# Side-chain changes in a minibinder for an acyl-CoA thioesterase

The target was an acyl-CoA thioesterase from Pseudomonadota.

Target sequence: MYQEQYFLTIRDINYGNHMDHLALLNYLHETRVRFLRKSGYSEIDVDGLGTGLVVAELQCNYRKECFYGEKITVKMNLELLSPMKLRLNYQVTKNEGEVAANAIIRLAFLDRNKKVVVVPQWLQNLAKG

Starting binder sequence: LDSPYADLTLTVRLTKDGDLVVVLEDPDGSAERTMSRDDDEAVLTVNGLTYTFERDDDRLYVSMSDADDAGATSSFRLVDFDPELLD

This is the structural model for those sequences.
Amino acid sequence: MYQEQYFLTIRDINYGNHMDHLALLNYLHETRVRFLRKSGYSEIDVDGLGTGLVVAELQCNYRKECFYGEKITVKMNLELLSPMKLRLNYQVTKNEGEVAANAIIRLAFLDRNKKVVVVPQWLQNLAKG
Amino acid sequence: LDSPYADLTLTVRLTKDGDLVVVLEDPDGSAERTMSRDDDEAVLTVNGLTYTFERDDDRLYVSMSDADDAGATSSFRLVDFDPELLD
């Protein structure tokens, strides 16, 4: 289980005085990038060999509104669906653990020739743990 | 008071044919569009919110608005699992 915390800023808020749905998607993306960076990688190179990841599916279930100045926690875990398909499972909570959203993002991995390859081994190992 | 930002599900999925399926669902119903590789834009309205989906190469741009509100923009890098489906 990987997690990050964020304080919502005015950029995240629409005229309805609550967090924009698309701003939430940006926090999911930021969390994935931070996870990769802490392992020494990026979305364009997840293994040191130039293998990139891409998003093939996104589903986000918005449960509760989030407001300016609130702290959100984005929890992310990895699930290996098959040798070539990795799913990120997200839970977004606010304040004292109230669930604000759930999401999934399904990833595929491409080599330098844009061919789909197996999920990098280090990610497979984390997903099995 | 019901909020358009609660009890909503957004789904974006890339098909094996290279189409994008976009679904917005709430307790009262759903709206769905399929965007082929040749489609530039799809617009869906659910519960007073308007979502605009713009396809550009391997990216999908999403924006959302109501009458007086400017939405955030997000992008997704798309993958086609079959090389014959890529441009």

All structures and outcomes were computed, not measured, and real binding may differ.

## Y51D and F81L

With Y51D and F81L, the binder was predicted to bind about as well as the starting design, which remained the template for further changes. Asp51 kept the tyrosine's hydrogen bond to the target's His21, suggesting that this strand position did not require a ring. In a binder loop, Leu81 lay against the target's Leu110, whereas phenylalanine had met Ala56, so one hydrophobic contact replaced another.

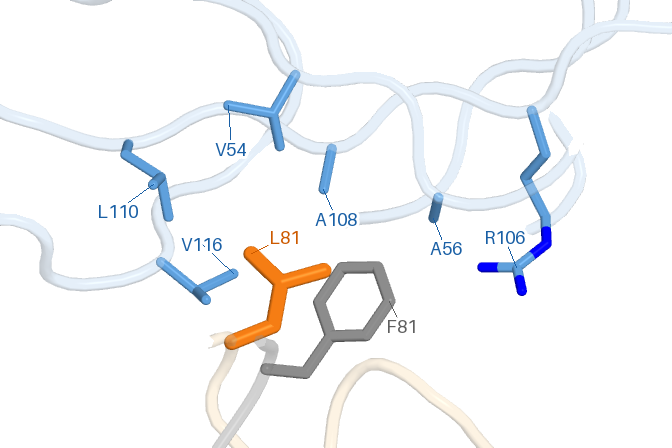
F81L near target Val54, Ala56 and Leu110, with the old side chain gray, the new one orange and target residues blue. Dashes in these pictures mark polar contacts in a single prediction; the text goes by what most predictions agree on, which may be fewer bonds.

## D69A and V79F

Combining D69A with V79F left predicted binding essentially unchanged, and neither was kept. The binder's loop residue Asp69 had touched the target's Asn14 and Tyr15 and hydrogen-bonded to the Tyr15 backbone; alanine retained only the Asn14 contact. Phe79 held the target's Val54 but lost Leu110. New contacts elsewhere may have offset these losses.

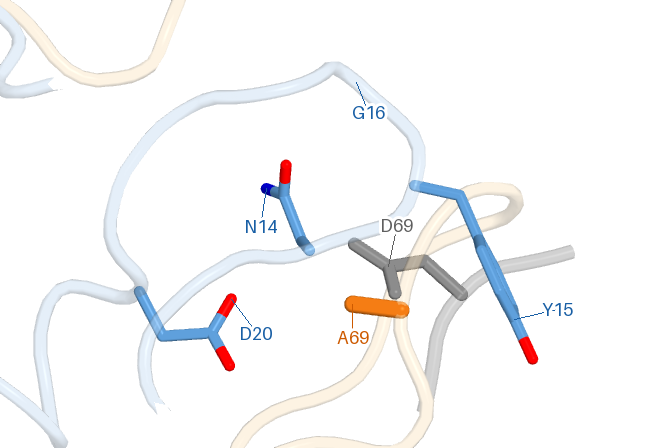
D69A beside target Asn14, Tyr15, Gly16 and Asp20.

## D69A and R77S

A design carrying D69A and R77S was also predicted to bind much like the template, which stayed in place. Ala69 now only grazed the target's Tyr15. On a binder strand, Arg77 had scarcely reached the target's Val54 and Val55, while Ser77 formed a backbone hydrogen bond with Val55.

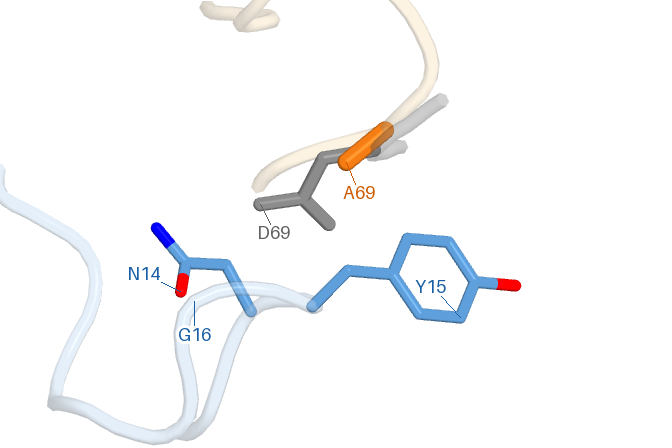
D69A with target Asn14, Tyr15 and Gly16.

## V62I and R77S

V62I together with R77S was predicted to bind better, and this design became the template. The binder's Ile62, like the valine before it, rested on the target's helical Leu22, where an extra carbon may have improved the hydrophobic fit. Ser77 again bonded to the backbone of target Val55. Since R77S had brought no gain alongside D69A, the credit could not be assigned to either change alone.

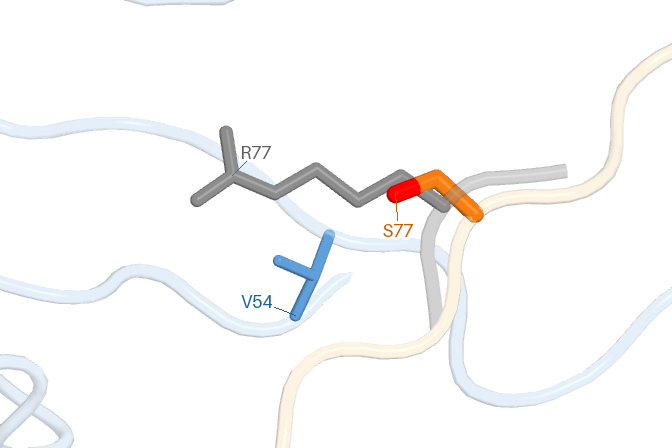
R77S near target Val54.

## L10T and L86D

Predicted binding became far worse with L10T and L86D, and both were discarded. Thr10 preserved the backbone pairing between the binder's first strand and the target's Cys60. Asp86 lost the leucine's backbone hydrogen bond to target Lys85, and the binder's Phe81 parted from target Leu110 and Val116. Replacing two leucines with polar residues may have weakened hydrophobic packing.

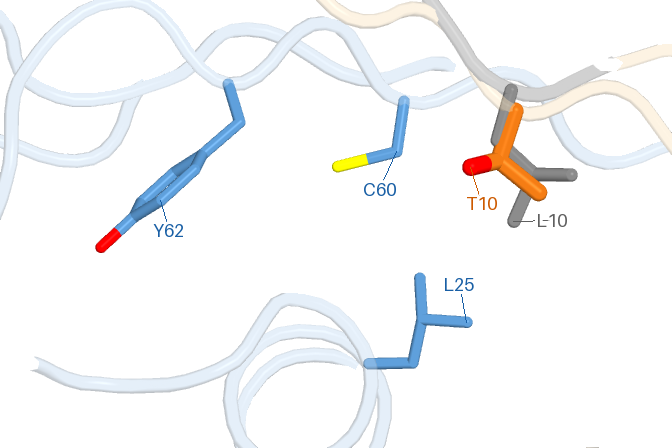
L10T among target Leu25, Cys60 and Tyr62.

## L8T and S74A

The design with L8T and S74A was predicted to bind worse than the template. Thr8, on the first strand, kept leucine's contact with the target's His21 and its backbone bond to Tyr62, and also leaned on Tyr62. Ser74 had touched the target's Leu22 and hydrogen-bonded to Asn26, whereas alanine, lacking a hydroxyl, met only Leu25. Either that lost bond or the smaller residue at position 8 could have been responsible.

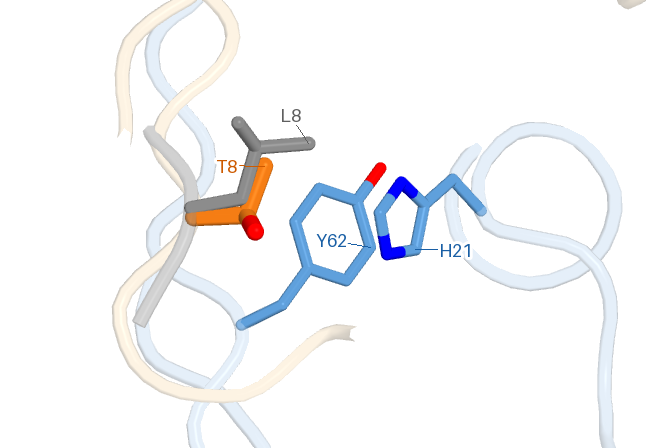
L8T beside target His21 and Tyr62.

## Y5H and D66N

Y5H and D66N gave a binder predicted to bind worse, so the template was retained. In the binder's N-terminal loop, Tyr5 had lain against the target's His18, His21 and Glu65, with a backbone hydrogen bond to His21. The smaller histidine kept only the packing against His21. Asp66 had been marginal to the interface, and asparagine made no lasting contact, so the tyrosine seemed the likelier loss.

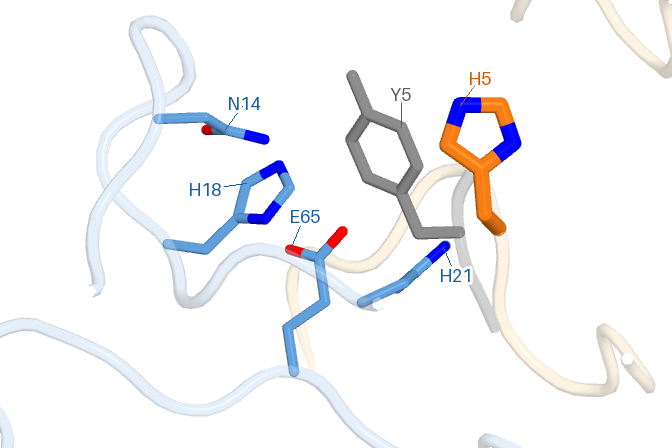
Y5H with target Asn14, His18, His21 and Glu65.

## R13M and L49M

Introducing R13M and L49M also made predicted binding worse, and neither was adopted. The binder's Arg13 had lain against the target's Glu57, a plausible partner for its positive charge, but neutral methionine only brushed Ala56 and Glu57. The neighbouring binder residue Leu14 also lost its packing against Ala56. Position 49 had little contact with target His21 before or after.

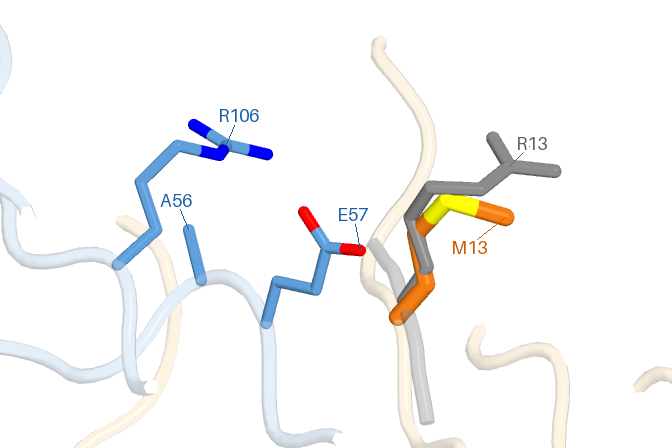
R13M near target Ala56, Glu57 and Arg106.

## F76L and L78F

The exchange of F76L and L78F made no appreciable difference to predicted binding and was not carried forward. On this binder strand, Leu76 kept the target's Leu58 but gave up Val55, while Phe78 added Ala56 to the existing contact with Val55. The same hydrophobic stretch of target thus stayed covered, apparently with some freedom in where the ring sat.

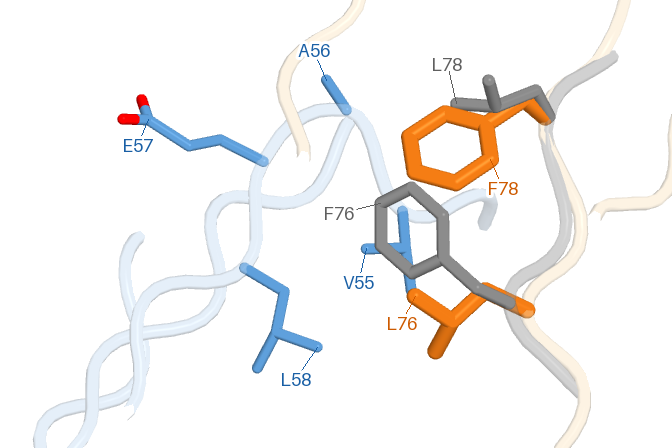
L78F and F76L along target Val55, Ala56, Glu57 and Leu58.

## D69E and S77Y

With D69E and S77Y, the binder was predicted to bind no better or worse, leaving the template as it was. The longer Glu69 kept the hydrogen bond to the target's Tyr15 backbone and added bonds to Asn14 and the Gly16 backbone. Tyr77 lost serine's backbone bond to target Val55. The effects may have cancelled, although the alanine designs also suggested that position 69 was tolerant.

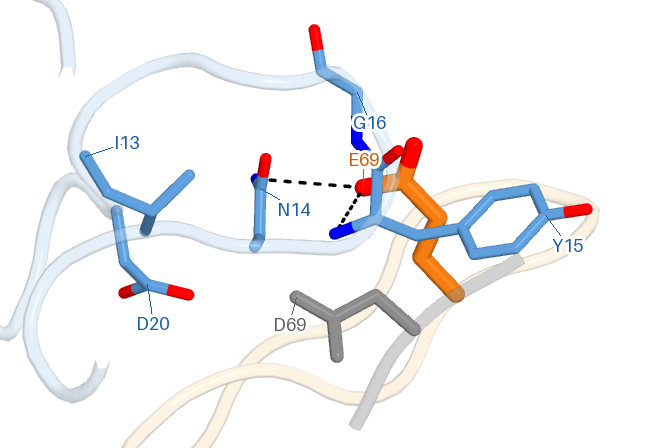
D69E beside target Asn14, Tyr15, Gly16 and Asp20.

## P4I and Y5H

Pairing P4I with Y5H produced a design predicted to bind worse, and it was set aside. Neither proline nor isoleucine at position 4 made steady contact with the target. His5 again touched only the target's His21, losing His18 and Glu65. This repeated pattern supported a need for tyrosine's greater reach, although Y5H was never tested alone.

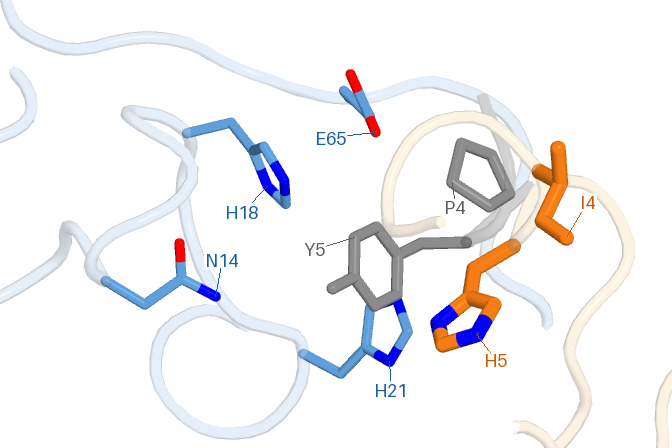
Y5H and P4I near target Asn14, His18, His21 and Glu65.

## T9Y and Y51R

T9Y and Y51R were together predicted to bind far worse and were dropped. Tyr9 kept threonine's hydrogen bond to the target's Asn61 but packed against that residue instead of Gln59. Along the same strand, the binder's Thr11 lost its bond to Gln59, and Leu14 its packing against target Ala56. Arg51 still hydrogen-bonded to the target's His21. A bulky ring may have disturbed the paired strands, or the new positive charge may have been poorly accommodated.

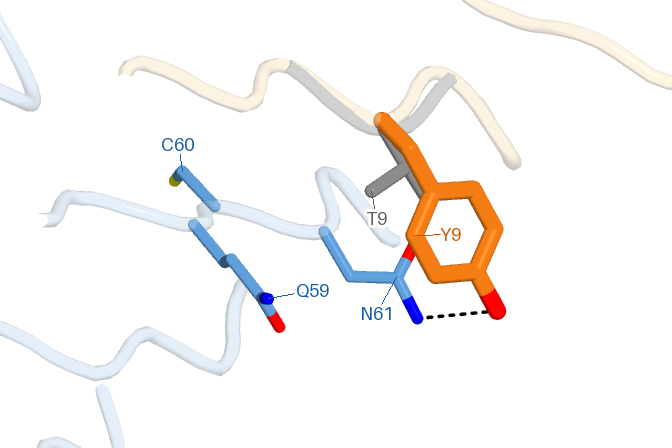
T9Y beside target Gln59, Cys60 and Asn61.

## L8A and F81W

After L8A and F81W, the binder was predicted to bind worse, and the template stood. Ala8 maintained the backbone bond to the target's Tyr62 but no longer reached His21. Phe81 had nestled against the target's Val54, Leu110 and Val116, whereas tryptophan made only a glancing contact with Val54. One side chain was perhaps too small for its site and the other too large.

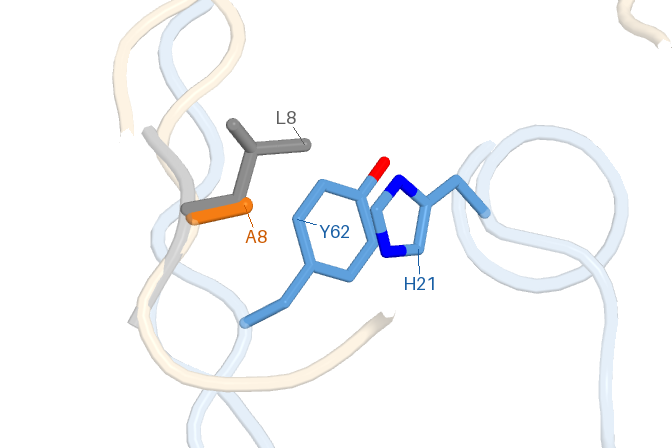
L8A with target His21 and Tyr62.

## L8Y and L14F

The design bearing L8Y and L14F was predicted to bind better and became the new template. Tyr8 lay against both the target's His21 and Tyr62 while keeping the backbone bond to Tyr62. Threonine had touched the same pair in a poorer design, so any advantage probably came from the broad aromatic surface. Phe14 reproduced leucine's packing and backbone bond with target Ala56. Elsewhere, the binder's Leu10 gained contact with target Leu58, and Leu49 with His21. Neither change was isolated.

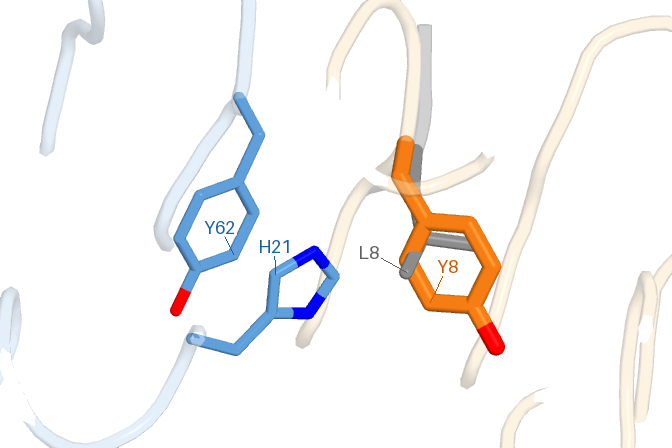
L8Y beside target His21 and Tyr62.

## D66P and P83G

With D66P and P83G, predicted binding was far worse, and both were rejected. Pro66 met the target's Tyr15, whereas aspartate had only skirted Asn14 and His18. However, the binder shifted on the target, and its Tyr5 and Leu10 lost target Glu65 and Leu58, respectively. Proline lacks a backbone amide hydrogen and may have distorted its strand. Position 83 had no steady target contact in either form.

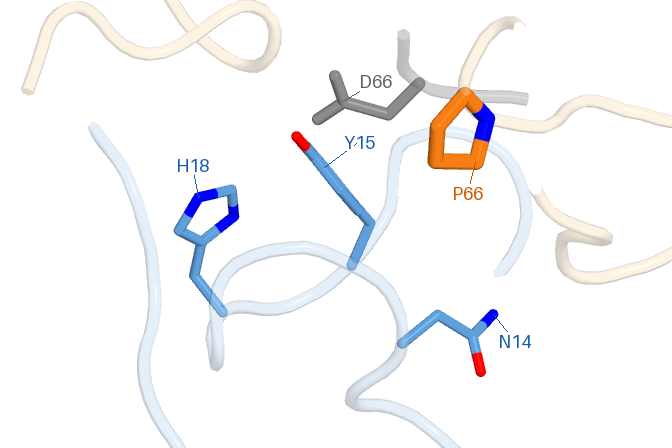
D66P near target Asn14, Tyr15 and His18.

## V12I and G71P

V12I combined with G71P was likewise predicted to bind far worse than the template. Ile12 retained the backbone pairing with the target's Leu58, but the binder's Leu10 lost its contact with that residue, possibly through crowding. Gly71 had lightly touched the target's Asn14 and Tyr15, and proline made no stable contact. This loop may have needed a conformation open to glycine but not proline.

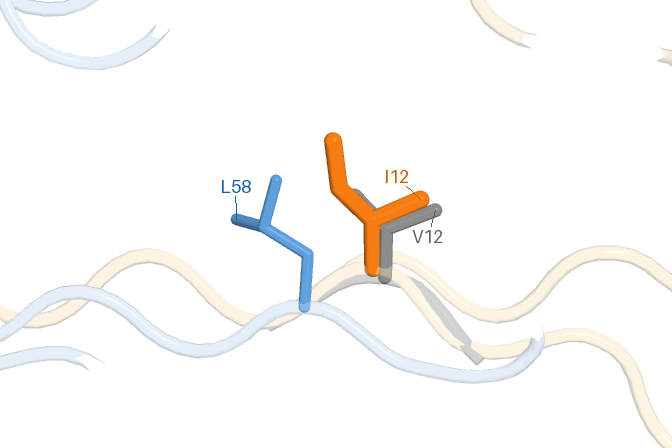
V12I next to target Leu58.

## V12H and F81I

A binder with V12H and F81I was predicted to bind far worse and was not kept. His12 preserved the backbone bond to the target's Leu58 and packed against it, yet the flanking binder residues Thr11 and Phe14 lost a hydrogen bond to target Gln59 and packing against Ala56, respectively. Ile81 kept the target's Val54 and traded Ala56 for Leu110. Both larger replacements for Val12 had thus accompanied steep declines, hinting at limited room there.

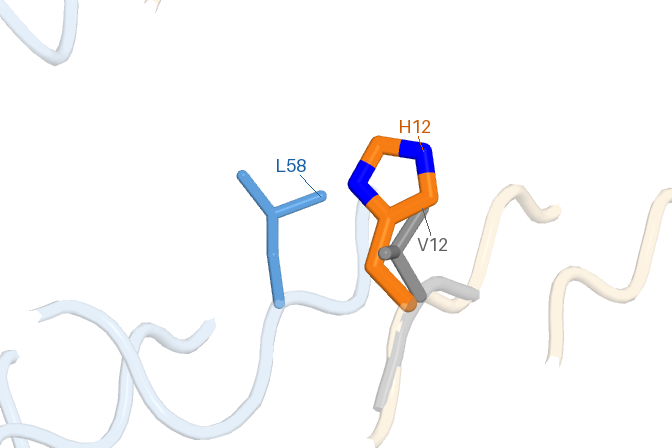
V12H next to target Leu58.

## D82P and P83G

D82P and P83G yielded worse predicted binding, and the template was unchanged. Neither loop position steadily touched the target before or after, so direct contacts offered no explanation. Moving the proline may have reshaped the loop, with indirect effects: the binder's Tyr5, Leu10 and Leu49 lost their packing against target Glu65, Leu58 and His21, respectively.

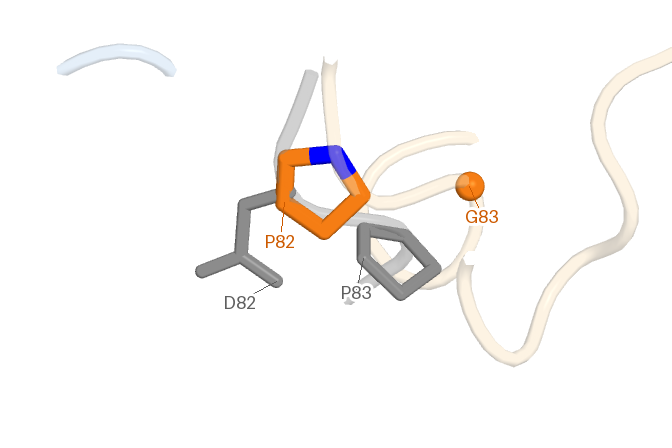
D82P and P83G, with no target residue close enough to be drawn.

## The resulting design and the target's preferences

The best design carried L8Y, L14F, V62I and R77S. It had a confidently modelled interface and was predicted to bind far better than the starting design.

Final binder sequence: LDSPYADYTLTVRFTKDGDLVVVLEDPDGSAERTMSRDDDEAVLTVNGLTYTFERDDDRLYISMSDADDAGATSSFSLVDFDPELLD

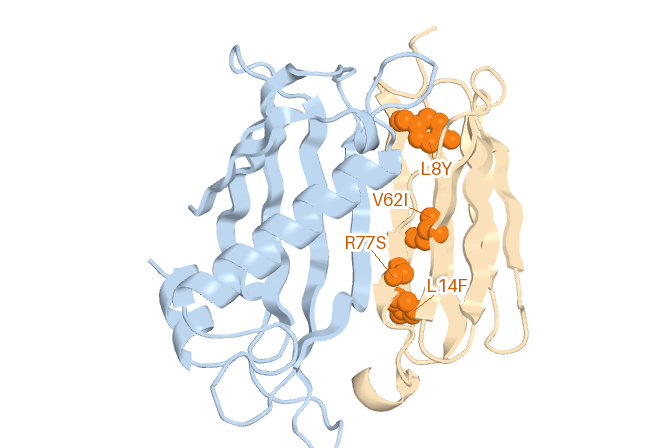
The whole final complex, with the target pale blue, the binder pale orange and the side chains that differ from the start as orange spheres.

The predictions favored a binder strand, residues 7 to 14, paired through its backbone with the target's Ala56, Leu58, Cys60 and Tyr62. Along it, they favored aromatic residues at positions 8 and 14, leucine at 10 and a compact valine at 12. Threonines at 9 and 11 suited the target's Asn61 and Gln59, and Arg13 suited Glu57.

Around the target's His21 and Leu22, the preferred binder offered Tyr5, a hydrogen-bonding residue at 51, hydrophobic Ile62 and Met64, and a hydroxyl at 74. Hydrophobic side chains at 76, 78, 79 and 81 covered the target's Val54, Val55, Ala56 and Leu58, while serine at 77 was part of one predicted improvement. Position 69 appeared to accept alanine or either acidic residue.

Because the changes came in pairs, individual penalties remained inferences. The predictions nevertheless argued against shrinking binder positions 5 or 8, enlarging 9 or 12, or placing arginine at 51 or tryptophan at 81. They also disfavored losing Arg13, making Leu10 and Leu86 polar, introducing proline at 66 or 71, and replacing Pro83 with glycine.